# Fitting a Minibinder to an Arginine-Rich Helix

An arginine juts from a helix of Deipe_0630, a UPF0102 protein from Deinococcales, surrounded by leucines, a phenylalanine and more arginines. This greasy, positively charged patch is the target site for an 80-residue minibinder.

Target sequence: MKGADAEERTLAYLTGQGHQLLARNYRIRGGEIDLITRQGEVIVFVEVKHRTRVSYGSPLEGVSVRKILRLRRTALFYLLRTFGTDQLPCRFDVVAIAGPVCGGTLEHVENAF

Starting binder: NLKKELKKAEKDLKKHFKEDPKLRKKFKEYVKDIEKLSAKDIRKIIKELEKLEKKKKEPDKDLIIAIARLEVIEDILKKQ

Here is the predicted structure of the unmutated complex.
Amino acid sequence: MKGADAEERTLAYLTGQGHQLLARNYRIRGGEIDLITRQGEVIVFVEVKHRTRVSYGSPLEGVSVRKILRLRRTALFYLLRTFGTDQLPCRFDVVAIAGPVCGGTLEHVENAF
Amino acid sequence: NLKKELKKAEKDLKKHFKEDPKLRKKFKEYVKDIEKLSAKDIRKIIKELEKLEKKKKEPDKDLIIAIARLEVIEDILKKQ
Repeated sequence: MKGADAEERTLAYLTGQGHQLLARNYRIRGGEIDLITRQGEVIVFVEVKHRTRVSYGSPLEGVSVRKILRLRRTALFYLLRTFGTDQLPCRFDVVAIAGPVCGGTLEHVENAF
Repeated sequence: NLKKELKKAEKDLKKHFKEDPKLRKKFKEYVKDIEKLSAKDIRKIIKELEKLEKKKKEPDKDLIIAIARLEVIEDILKKQ
């Protein structure tokens, strides 16, 4: 479970990077996306990860192929339902926070998958 | 446009239709007469595709994408 504080810190970070929030905790029958933003013309689907302990791996560790495809399914639904098209520029990012939410490290991986 | 999205789903399922002629027949009939298409019909196709996807050793990208398109179509039809 991702904490609301990690999500809020991530949103604050992304806002500072020029993102505009479009949706949060977007859910459909088969999946959910933590944050959906727009940076310029690009729709950005964001997975927020929070680890209370510093780990050794990359922020992408533990993201399975099945999880990636469920995220893509949910993103496609969002684009078609919201904009009527799946032909918009988009990408998938991961933001990982390791340690305490406020004091922990934040890693942002653009185009993670 | 529902007809356009159905054709995209059909494209994604080309290989799967070769493996399941009954599914292909259902899909072709929906493209023929979109005005009679119901959300319940779409839900039945989605359920069949979900069963196929669960049987795969590896996640099947084309099935997953086709399901997402059909879910959008189902949602549109429920709101008509």

That arginine is the target's R73, which forms salt bridges with binder E50 in helix 3 and E71 in helix 4. All structures and binding effects here come from computation, not from experiments. Each step alters the baseline, the best design so far.

## Step 1: V72->L

Problem: What does V72->L, a larger side chain in helix 4, do?

Solution: It ranks lower and is dropped. Valine rests against target F77 and L80. Leucine may crowd them, but the variant has no reliable pose to inspect.

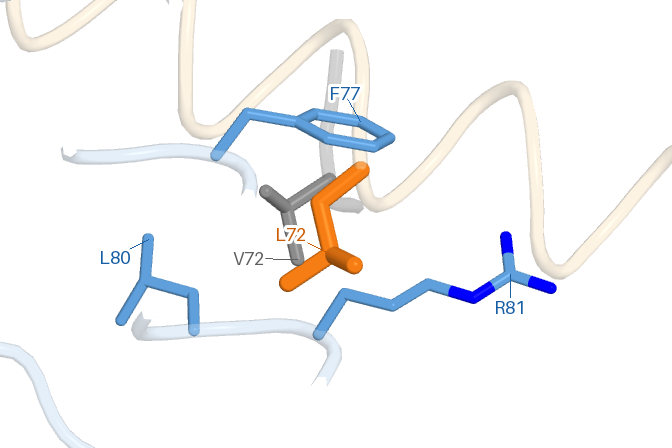
V72->L overlaid on the earlier pose near target F77, L80 and R81, with the old side chain gray, the new orange and target residues blue. In every panel, a dashed line is a polar contact in that particular model; a bond that most other predictions lack is treated as absent in the text.

## Step 2: E50->D, K61->E, I67->L

Problem: How do E50->D, K61->E and I67->L fare together?

Solution: Predicted binding is stronger, and all three join the baseline. Binder D50 keeps the bridge to target R73, and L67 still touches that arginine. Where binder K61 had no steady partner, E61 pairs with target R72. The charge reversal plausibly helps, though it is not tested alone.

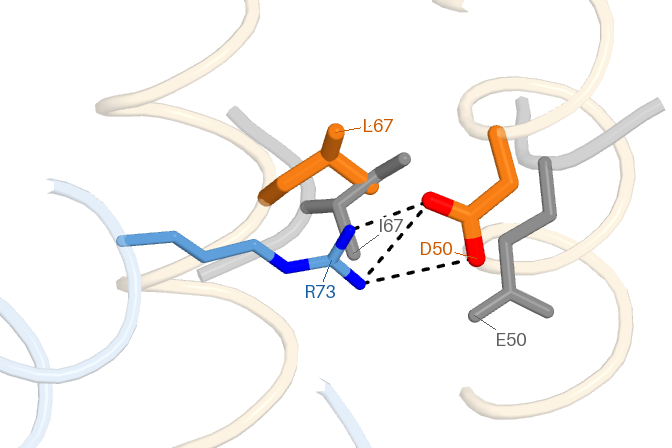
E50->D and I67->L beside target R73.

## Step 3: K56->A, E71->D

Problem: What comes of shortening two side chains, with K56->A and E71->D?

Solution: The modelled interface improves, so both are kept. Binder loop position 56 has no steady contact either way, and D71 still engages target R73 and F77. Binder V72 gains contact with target R81, while binder P59 loses target L69. These shifts offer no clear explanation.

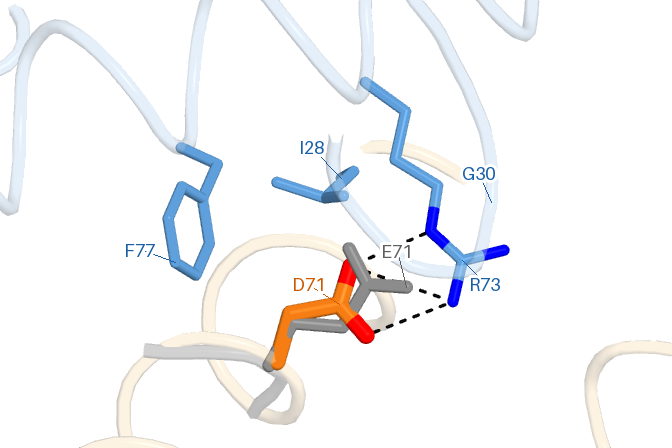
E71->D with target I28, G30, R73 and F77.

## Step 4: R43->K, L67->F

Problem: Do R43->K and L67->F suit the site?

Solution: Predicted affinity is much lower, and neither is kept. Binder K43 no longer sits by the like charge of target R29. Binder F67 still touches target R73, but D50 loses its bridge there, perhaps because the bulky ring disturbs the arginine.

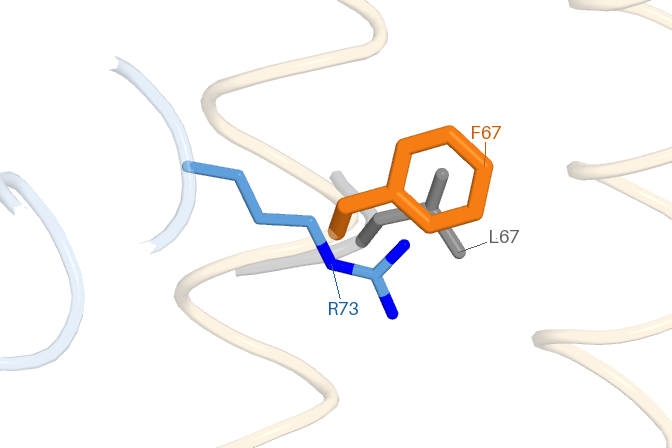
L67->F against target R73.

## Step 5: D50->K, D75->E

Problem: What if D50->K reverses a charge while D75->E lengthens an acid?

Solution: The pair ranks far lower and is discarded. In the baseline, binder D50 bridges to target R73, and D75 to target R81. Lysine could repel R73, although the variant cannot be placed with confidence.

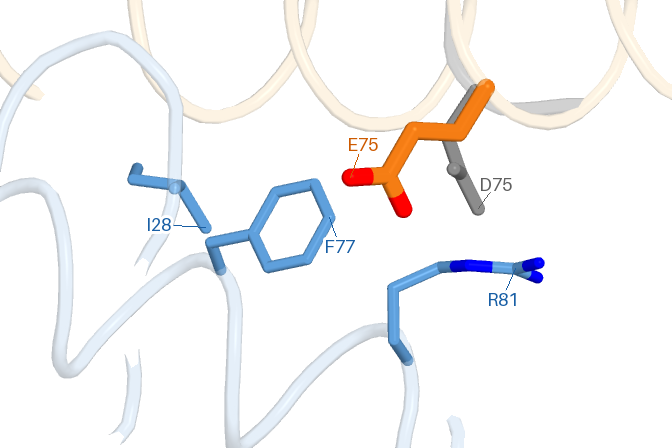
D75->E overlaid on the earlier pose near target I28, F77 and R81.

## Step 6: D50->L, D71->P, E74->N

Problem: How does the binder respond to D50->L, D71->P and E74->N?

Solution: The set is predicted to be very harmful, so the baseline stands. It removes acids that pair with target R73 (binder D50 and D71) and R29 (binder E74), and proline may distort helix 4. No dependable pose emerges to check either idea.

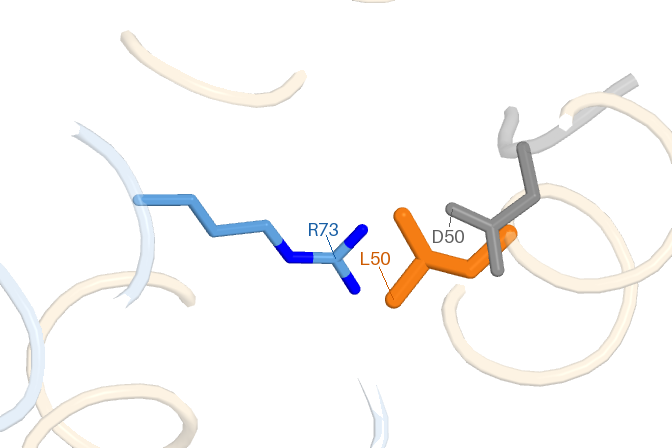
D50->L overlaid on the earlier pose beside target R73.

## Step 7: I65->D

Problem: What happens when I65->D puts a charge at a hydrophobic contact in helix 4?

Solution: Predicted binding is much stronger, and D65 enters the baseline. Isoleucine leaned on target L76. Aspartate preserves that contact and adds a salt bridge to target R72, against which binder E61 now also packs. The position apparently borders the greasy patch, where an acid can reach a charged partner.

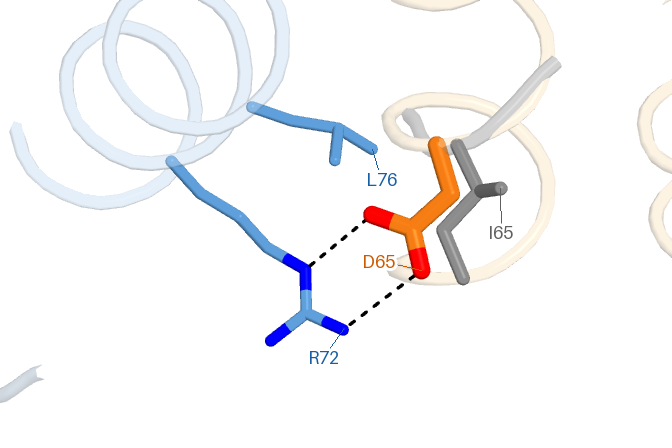
I65->D with target R72 and L76.

## Step 8: V72->L

Problem: How does V72->L behave in the current baseline?

Solution: The modelled interface deteriorates sharply, and valine stays. Binder V72 nestles against target F77, L80 and R81, whereas leucine retains only F77. Together with step 1, this suggests that shape matters more here than extra hydrophobic surface.

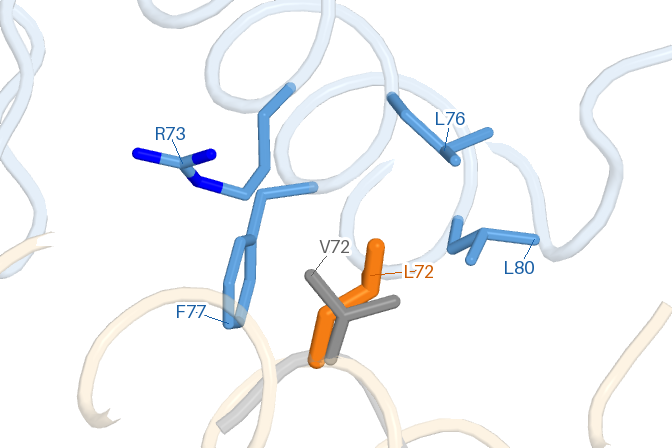
V72->L near target R73, L76, F77 and L80, with the old binder overlaid on the new pose.

## Step 9: D50->H

Problem: What does D50->H do in helix 3?

Solution: Predicted affinity is far lower, so aspartate remains. The salt bridge to target R73 becomes a hydrogen bond, and binder E53 loses its bridge to target R66. A mostly neutral histidine seems a poor substitute for a full negative charge.

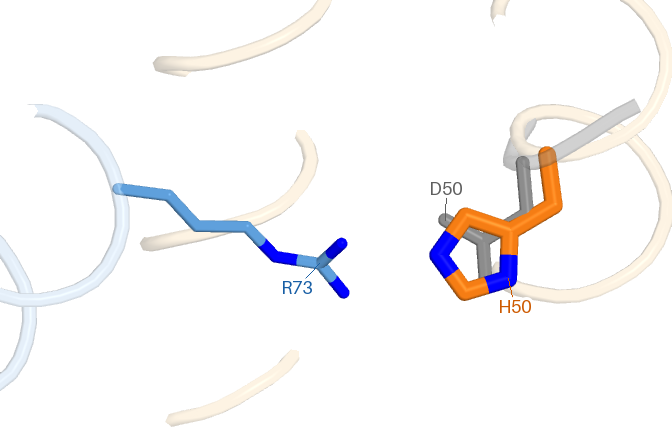
D50->H beside target R73.

## Step 10: R43->Y

Problem: Does R43->Y, an aromatic swap in helix 3, make a difference?

Solution: It is predicted to be harmless, ranking about the same, and is not adopted. Tyrosine keeps contact with target R29 without the like charge, and binder I76 settles against target R81. Neither apparent gain shows in the outcome.

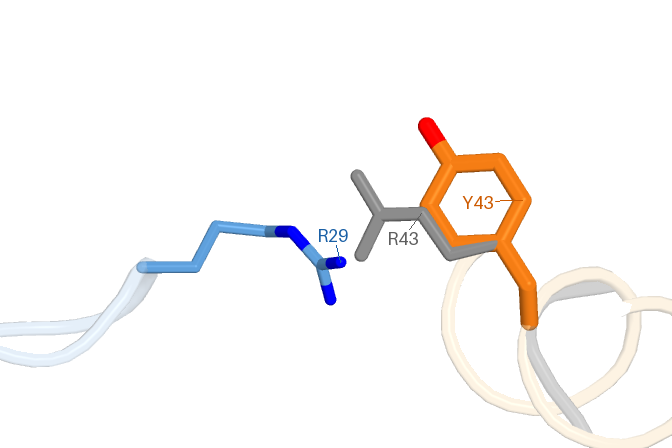
R43->Y beside target R29.

## Step 11: V72->E, D75->E, I76->E

Problem: How does this positive site receive V72->E, D75->E and I76->E?

Solution: Predicted binding is much weaker, and the set is dropped. In the baseline, binder V72 and D75 both meet target F77 and R81, while I76 only grazes R81. The variant's placement is uncertain, but burying a charge against target F77 and L80 could be costly.

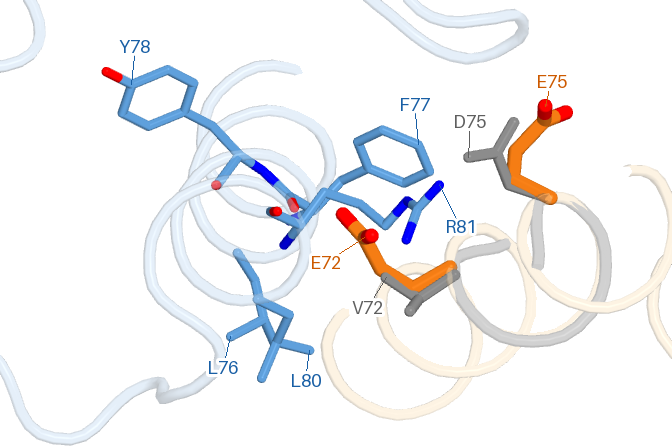
V72->E and D75->E overlaid on the earlier pose near target F77, L80 and R81.

## Step 12: E53->L, K79->A

Problem: What follows when E53->L and K79->A each remove a charge?

Solution: The design ranks far lower and is set aside. Binder E53's bridge to target R66 disappears, as does binder K79's close approach to target R81. Neither replacement makes steady contact, and the lost attraction may outweigh the relieved repulsion.

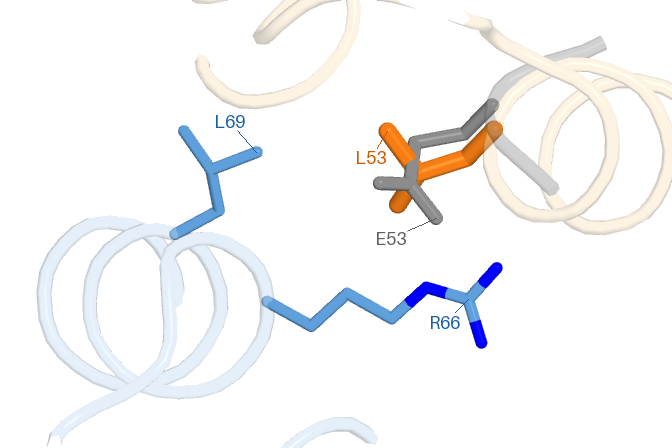
E53->L with target R66 and L69.

## Step 13: E5->Y, D65->L, D75->I

Problem: How do the more hydrophobic E5->Y, D65->L and D75->I perform?

Solution: They are predicted to be very harmful together, and none is kept. In helix 1, binder Y5 only brushes target L80, where E5 packed. Binder L65 and I75 still touch target L76 and F77, respectively, but the bridges to target R72 and R81 vanish. Packing alone seems insufficient.

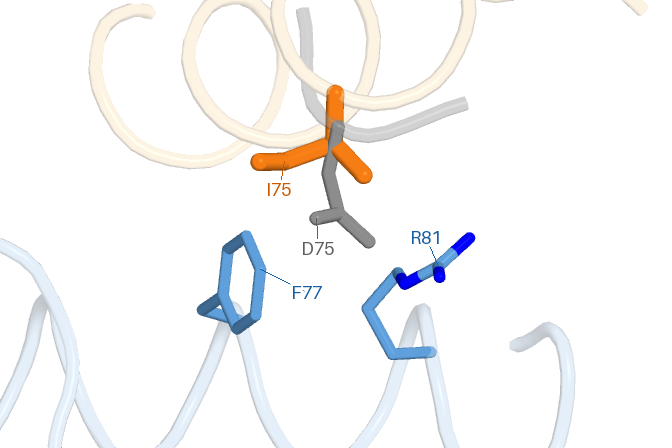
D75->I with target F77 and R81.

## Step 14: I64->L

Problem: Does I64->L, which moves a methyl branch in helix 4, matter?

Solution: Predicted affinity is much lower, so isoleucine stays. Binder I64 fits against target L69, R72 and R73, while leucine reaches only L69. Isoleucine's branch near the backbone probably suits the space beside the arginines.

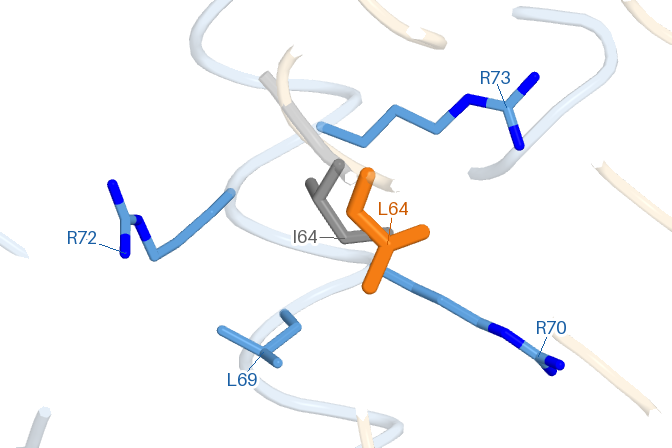
I64->L among target L69, R70, R72 and R73.

## Step 15: D50->F, E53->D, K78->W

Problem: What is the effect of D50->F, E53->D and K78->W?

Solution: The combination ranks far lower and is rejected. With no trustworthy pose, the reasons are guesses. Binder F50 cannot form a salt bridge with target R73, and D53 may fall short of target R66. Removing binder K78's charge near target R29 apparently does not compensate.

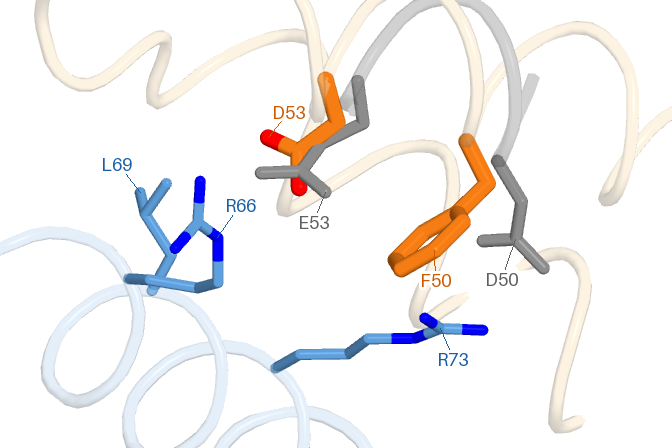
E53->D and D50->F with target R66, L69 and R73.

## Step 16: K54->Y, I64->K

Problem: Where do K54->Y and I64->K leave the design?

Solution: Predicted binding is far weaker, and the baseline holds. Binder K54 only skims target R66, but I64 lies against target L69, R72 and R73. Lysine there would probably face repulsion, though the variant yields no convincing pose.

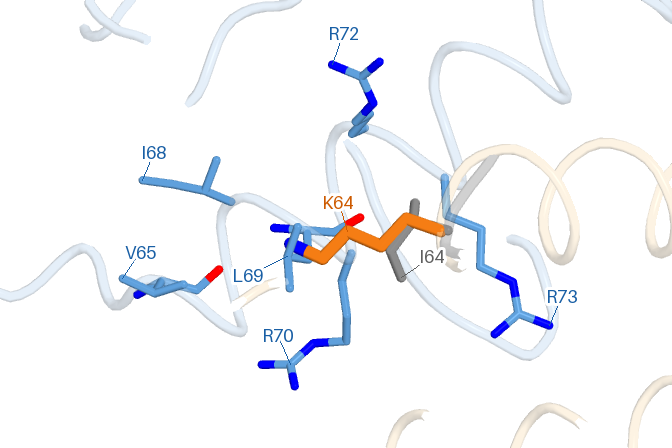
I64->K overlaid on the earlier pose near target L69, R72 and R73.

## Step 17: R43->D, D60->Y, R69->T

Problem: What do R43->D, D60->Y and R69->T do together?

Solution: The modelled interface deteriorates greatly, and none is retained. Binder D43 loses contact with target R29, and loop residue Y60 lacks D60's faint touch on target L69. Binder T69 trades a bridge to target D86 for a hydrogen bond to target R73. The whole pose also differs, so the cause is hard to assign.

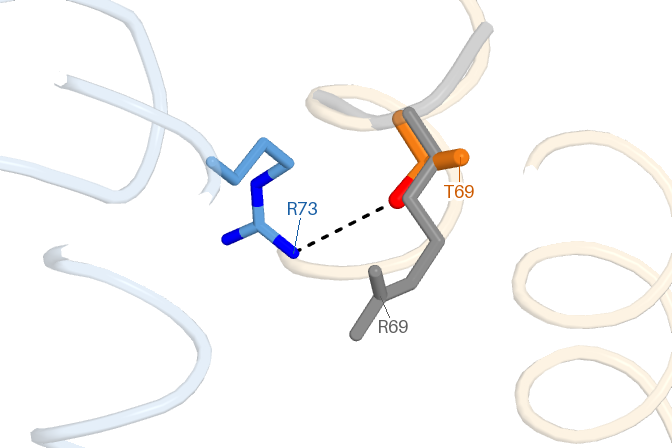
R69->T near target R73, with the old binder overlaid on the new pose.

## What this target wants

The best design comes from step 7 and ranks far higher than the start. It carries E50->D, K56->A, K61->E, I65->D, I67->L and E71->D.

Final binder: NLKKELKKAEKDLKKHFKEDPKLRKKFKEYVKDIEKLSAKDIRKIIKELDKLEKKAKEPDEDLIDALARLDVIEDILKKQ

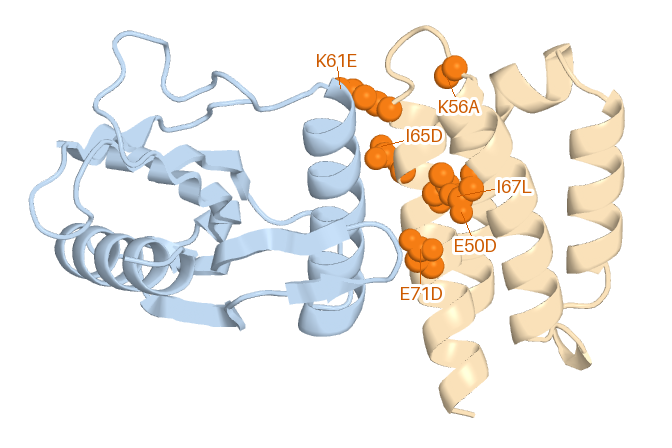
The final complex, with the target pale blue, the binder pale orange and side chains that differ from the start as orange spheres.

The predictions favor binder acids facing the target's arginines: D50 and D71 for R73, E61 and D65 for R72, E53 for R66, and D75 for R81. The evidence is cleanest for D50 and D65, whose positions were changed alone. Binder R69 supplies the opposite pairing, with target D86.

Among these charges, the predictions favor hydrophobic side chains that branch near the backbone: binder I64 against target L69 and the nearby arginines, and binder V72 against target F77 and L80. Even leucine is disfavored at both positions.

They argue against removing the paired acids and, less directly, against charge at binder positions 64 and 72 or a bulky ring at 67. An added acid looks most promising where it can reach an arginine while leaving the packing intact.